Student: The target is a nonstructural protein from Microviridae sp.

Target sequence: MLMQVFSILDVKTGAFGSPFFAFNVSVAQRNVAAAVRDGESMLSKFPGDFQLFQIGSFDDGSGLLEPMVPPLAVCNVASLREVVHAS

Starting binder: SEEEESEEEDEENYAEIKRLRRELSRIYKSKLSPKERLKLYMALLRKARKFAASVKNPFIRDMIDNLMFTIRFYGKSALREWLAENQ

Folding the sequences together gives this model.
């Protein structure tokens, strides 16, 4: 199965966080929106400082990882607080 | 048929997205100055906007919207770099 690979950039430090998998962009956004609502993370406190990126893909059948160059900027994390309430 | 025409249109649109992504990658990897990269990102964004206006498939539209957001992100980064050089 082909999984997508994501990371969250902290724009203040310029550092990408630990990568994580999701089936697609929509699932990644939903998972990050849940983390924003948690209220205990830096994502919750300063969501505008974080950008969600798609950085590659991973095929769990072959073990192959393919980078996306450049990383694709999906959204600013602050926008996911608003999107959750729209549904 | 409409189904056959839609599949051909989608194939052409996926090919165009690939071309736009290759151009984005070329600018990203370039050793050009921030000012030159900003000019190229702005030109690429205009091309992507024209293409987006013709896209009917909502999944492909989401892909091009994400690409345009990415181009804007890297354009802003180049602009900030250029302004920092002039301080």

Every structure and binding outcome here comes from prediction, not measurement. What does L24Y+Y28I do to the binder?

Tutor: Predicted affinity falls sharply. In the binder's first helix, Leu24 rests against target Pro70, and Tyr28 covers that proline and Val69 in the same loop. The variant cannot be placed reliably. Extra bulk at 24 or the missing ring at 28 could be responsible.

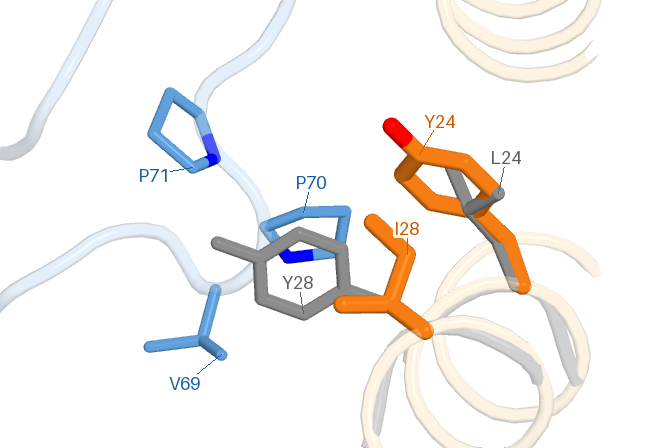
L24Y+Y28I overlaid on the earlier pose near target Val69, Pro70 and Pro71, with old side chains gray, new ones orange and target residues blue. Throughout, dashed lines are the polar contacts of just the one model drawn; a bond that most other predictions lack is treated as absent in the text.

Student: What about I60T+F73L, in the third helix?

Tutor: Predicted affinity is lower. Binder position 60 makes no lasting target contact either way. Phe73 lies against target Gln51, Phe53 and Ala73, whereas leucine meets Leu9 and Phe53. A smaller, nonaromatic side chain may cover this strand surface less well, though neighboring contacts also shift.

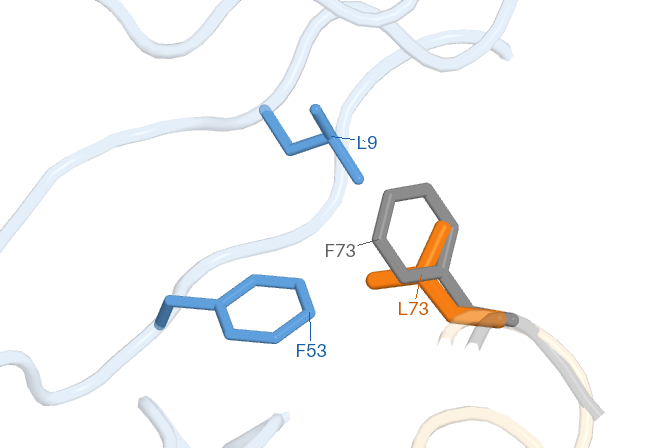
F73L beside target Leu9 and Phe53, with the old binder overlaid on the new pose.

Student: And Y28I+Y74R?

Tutor: That is expected to be a much weaker binder. Its Tyr74 had touched target Pro70 and hydrogen-bonded to the backbone of Pro71. With both tyrosines gone, no dependable pose emerges. Aromatic rings sit well against proline, so their loss is a plausible cause.

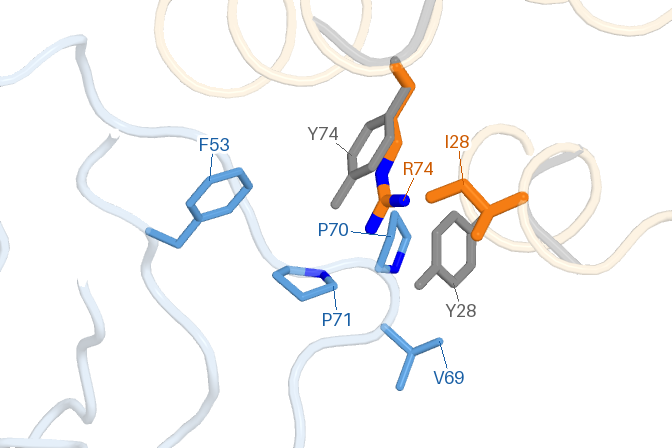
Y28I+Y74R overlaid on the earlier pose near target Phe53, Val69, Pro70 and Pro71.

Student: How does S25F+T70L fare?

Tutor: It is predicted to be strongly deleterious. Binder Ser25 hydrogen-bonds to the backbone of target Val69, and binder Thr70 to that of Ala73 while also touching Leu72. Neither new side chain can make such a bond, which may explain why the variant's placement is uncertain.

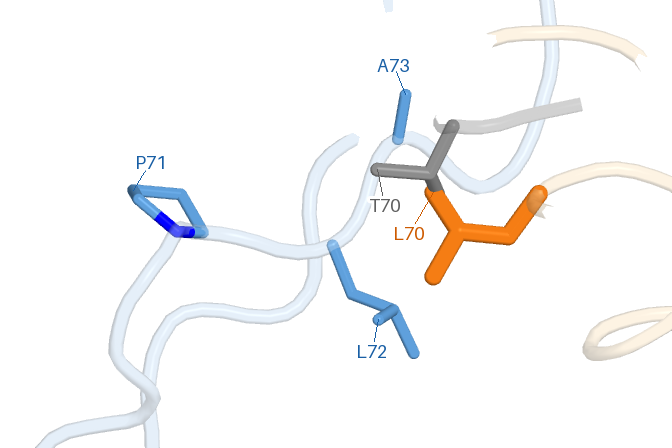
T70L near target Pro71, Leu72 and Ala73.

Student: What happens with L32F+E81Q?

Tutor: Predicted affinity is essentially unchanged. Neither binder position, 32 in a loop or 81 in the third helix, engages the target consistently before or after. The starting sequence remains the working design.

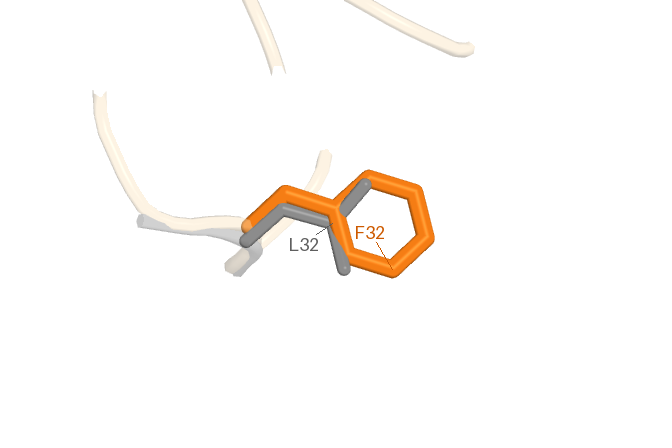
L32F, with no target residue close enough to draw.

Student: And L24V+K29Q?

Tutor: Predicted affinity rises, making this the working design. Binder Val24 keeps the contact with target Pro70, and Gln29 settles against target Val69, which lysine only grazed. An uncharged side chain may suit that nonpolar neighbor better. Binder Arg21 also reaches target Leu72, and binder Asn66 gains hydrogen bonds to Gln51 and the Val74 backbone, although binder residues 69 and 70 lose some contact. Neither swap can take sole credit.

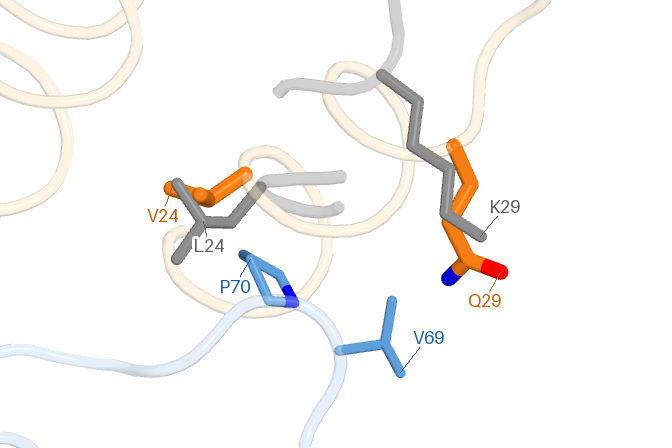
L24V+K29Q beside target Val69 and Pro70.

Student: What does R21K+T70N do?

Tutor: It lowers predicted affinity. Binder Arg21 lay against target Leu72, and lysine loses that contact. Asn70 preserves the bond to the target's Ala73 backbone but no longer touches Leu72, and binder Asn66 loses several interactions. Uncovering that hydrophobic leucine may be part of the cost.

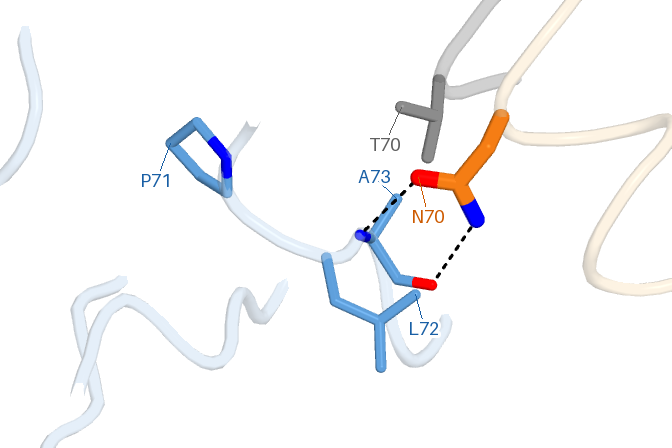
T70N near target Pro71, Leu72 and Ala73.

Student: How about Y28L+N66A?

Tutor: Predicted affinity is far lower, and the model finds no trustworthy pose. Binder Tyr28 no longer offers a ring to target Val69 and Pro70. Alanine also cannot reproduce binder Asn66's hydrogen bonds to target Gln51 and the backbone of Val74 and Cys75. This round alone cannot separate those losses.

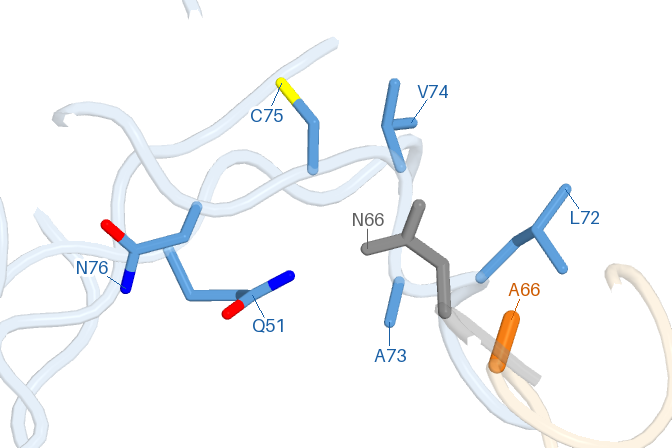
N66A near target Gln51, Ala73, Val74 and Cys75.

Student: And V24I+N66A?

Tutor: This is expected to be a stronger binder, and it becomes the working design. Its Ile24 spans target Pro70 and Leu72, where valine reached only the proline. Ala66 trades hydrogen bonds for nonpolar contact with target Ala73 and Val74. Those bonds appear dispensable here, which points to Y28L as the likelier problem in the previous round.

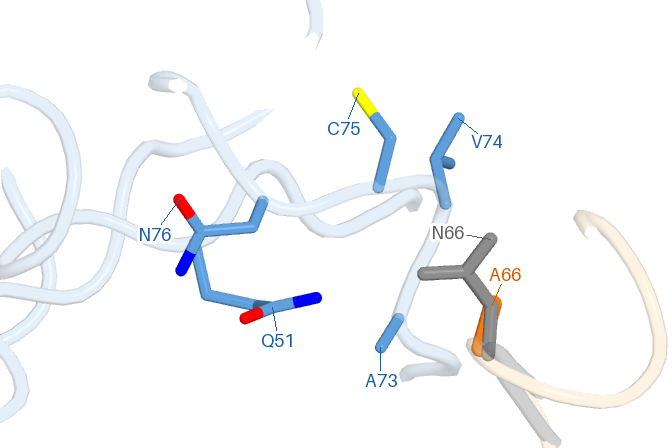
N66A beside target Gln51, Ala73, Val74 and Cys75.

Student: What comes of F69Y+F73Y?

Tutor: The pair is predicted to be neutral and is not kept. In the working design, Phe69 covers target Leu9, Val11, Gln51, Phe53 and Ala73, while Phe73 meets Leu9, Phe16 and Phe53. Tyr69 loses Leu9 and Val11, and Tyr73 loses Phe16. Both rings still touch target Phe53, perhaps preserving enough of the hydrophobic contact.

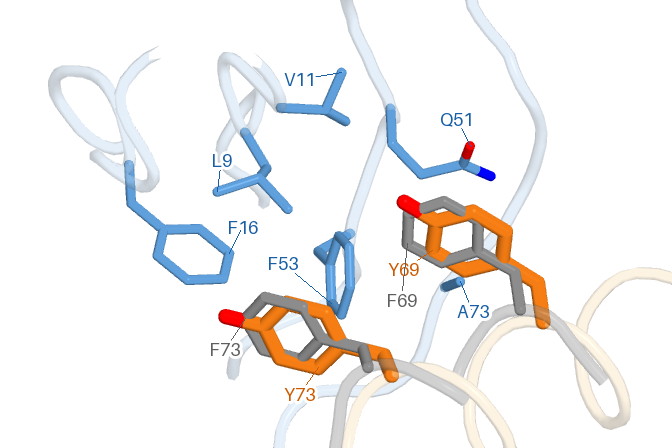
F69Y+F73Y near target Leu9, Val11, Phe16, Gln51, Phe53 and Ala73.

Student: And R21K+F69L?

Tutor: Predicted affinity holds about level, so the working design stays. Binder Lys21 keeps contact with target Leu72 this time. Leu69 leaves the phenylalanine's patch for target Cys75 and Asn76, and binder Ile24 loses Leu72. The contacts don't explain why so much rearrangement costs so little.

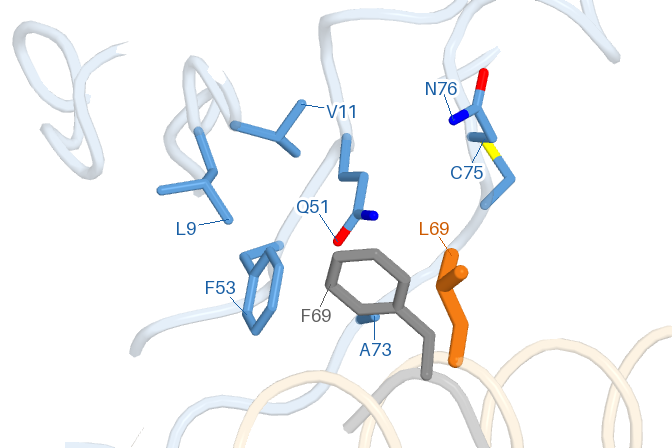
F69L near target Leu9, Phe53, Cys75 and Asn76.

Student: What about Y28F+F69H?

Tutor: Predicted affinity falls. Binder Phe28 still covers target Val69 and Pro70, but His69 retains only Gln51 from the old patch, now with a hydrogen bond. The more polar ring probably suits that largely hydrophobic surface poorly, though the missing hydroxyl at 28 may also matter. New hydrogen bonds from binder Arg21 and Gln29 do not make up the difference.

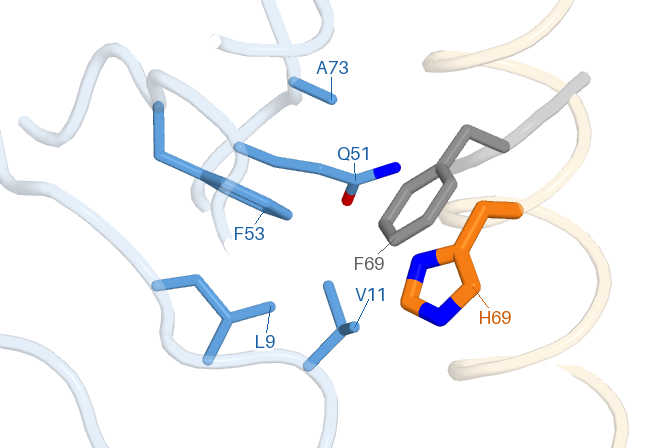
F69H near target Leu9, Val11, Gln51, Phe53 and Ala73.

Student: How does L20F+T70N turn out?

Tutor: It is predicted to be beneficial, and both swaps enter the working design. Binder position 20 has no regular target contact with either residue. Asn70 keeps threonine's contact with target Leu72 and its bond to the Ala73 backbone, and also nestles against Ala73. Binder Gln29 gains a bond to the target's Val69 backbone, while Ile24 slips off Pro70. Since T70N accompanied lower predicted affinity alongside R21K, its value may depend on context, or Phe20 may help indirectly.

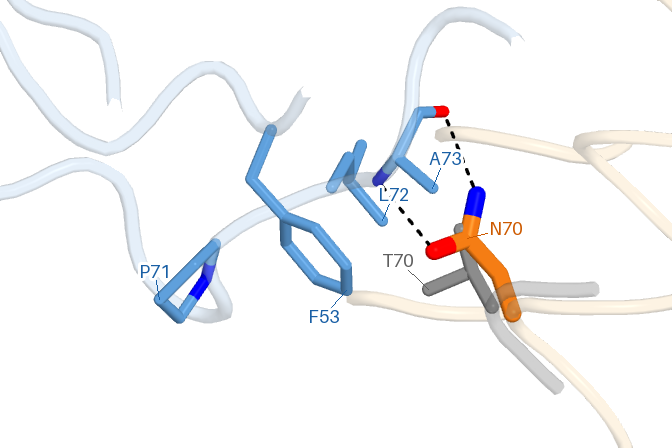
T70N beside target Phe53, Pro71, Leu72 and Ala73.

Student: And S25P+F73Y?

Tutor: Expect a weaker binder. Its Pro25 touches target Pro70 but lacks serine's bond to the Val69 backbone, and proline can distort a helix. Binder Arg21 and Gln29 lose nonpolar contacts too. Tyr73 still meets target Leu9 and Phe53, so the proline is the likelier cause.

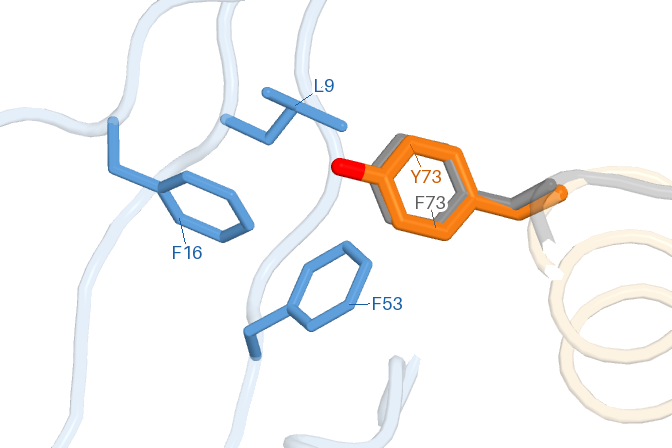
F73Y beside target Leu9, Phe16 and Phe53.

Student: What does F69N+F73W give?

Tutor: A large fall in predicted affinity. Binder Asn69 only brushes target Gln51, abandoning the broad patch under phenylalanine. Trp73 keeps target Phe53 but loses Leu9. Although hydrogen bonds appear elsewhere, they apparently cannot replace the lost hydrophobic coverage.

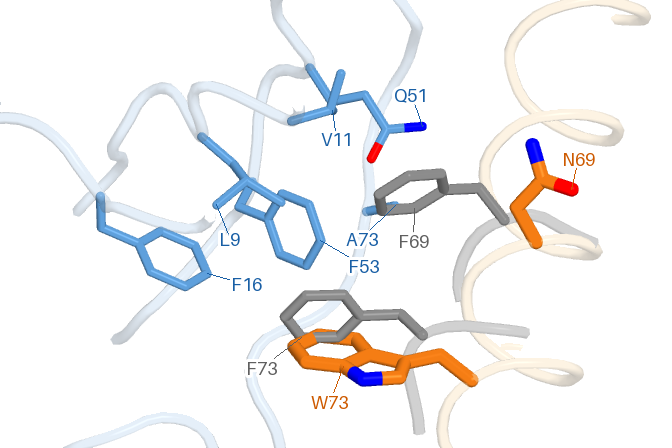
F69N+F73W near target Leu9, Val11, Gln51 and Phe53.

Student: And Y28F+F73M?

Tutor: Predicted affinity is lower. Binder Phe28 maintains contact with target Val69 and Pro70, but binder Ser25 and Gln29 lose interactions with that valine. Met73 touches target Phe53 without reaching Leu9. Flexible methionine may fill the site less well than a ring, but Y28F could contribute too.

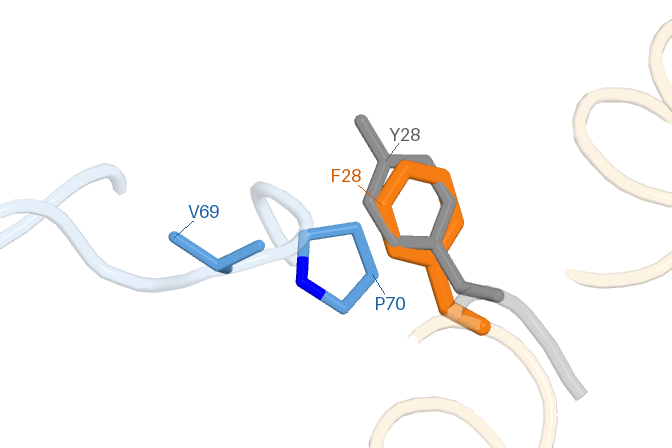
Y28F beside target Val69 and Pro70.

Student: How about R21F+N70V?

Tutor: Predicted affinity drops steeply, with no credible pose. Binder Arg21 and Asn70 both touched target Leu72. Valine cannot supply asparagine's side-chain bond to the target's Ala73 backbone, echoing leucine earlier, and a rigid ring at 21 may fit poorly.

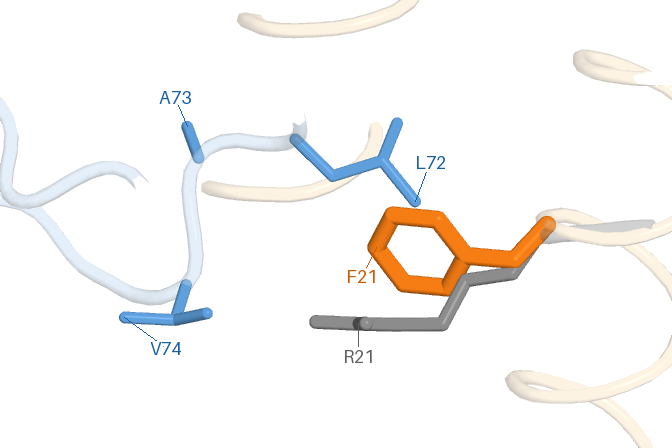
R21F overlaid on the earlier pose near target Leu72, Ala73 and Val74.

Student: And R21Y+Q29F?

Tutor: These swaps are predicted to be highly deleterious, and the binder's position is unresolved. Its Arg21 had lain along target Leu72, while Gln29 touched Val69 and bonded to its backbone. The rings remove that bond and may crowd both sites.

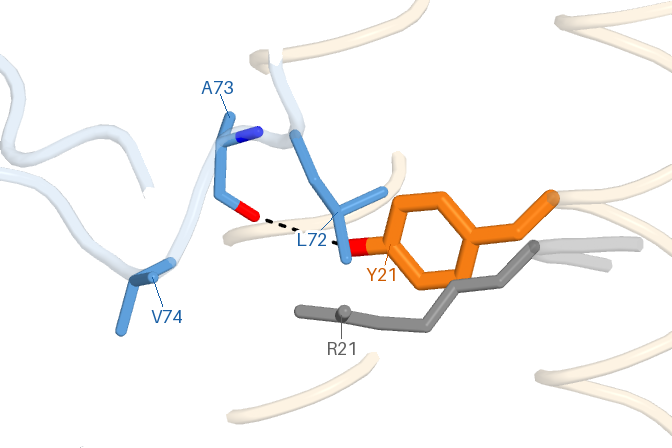
R21Y near target Leu72, Ala73 and Val74.

Student: Which design comes out best?

Tutor: The working design carrying L20F+L24I+K29Q+N66A+T70N. Its predicted affinity is much higher than the start's, and its interface is modelled with confidence.

Final binder: SEEEESEEEDEENYAEIKRFRREISRIYQSKLSPKERLKLYMALLRKARKFAASVKNPFIRDMIDALMFNIRFYGKSALREWLAENQ

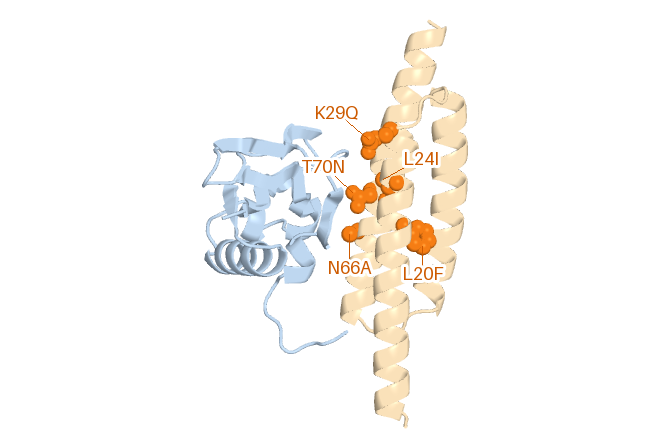
The final complex, with the target pale blue, the binder pale orange and side chains that differ from the start as orange spheres.

Student: So what does this target want from a binder?

Tutor: The predictions favor nonpolar coverage combined with hydrogen bonds to its backbone, though paired swaps make each position's role an inference.

Along the target's loop from Val69 to Pro71, they favor binder Tyr28 and Tyr74 against Pro70, with Ser25 and Gln29 bonding to the Val69 backbone. Near target Leu72, they favor a long, flexible residue at binder position 21, preferably arginine, and an aliphatic one such as isoleucine at 24. Position 70 seems to need a small polar side chain, asparagine or threonine, for the target's Ala73 backbone, while alanine suffices at 66 beside target Val74.

Over target Leu9 and Phe53, they favor phenylalanines at binder positions 69 and 73. Tyrosines there, or leucine at 69, can be tolerated.

The predictions argue against aliphatic residues at binder position 28, rings at 21, proline or phenylalanine at 25, histidine or asparagine at 69, purely hydrophobic side chains at 70, and giving up the ring at 73.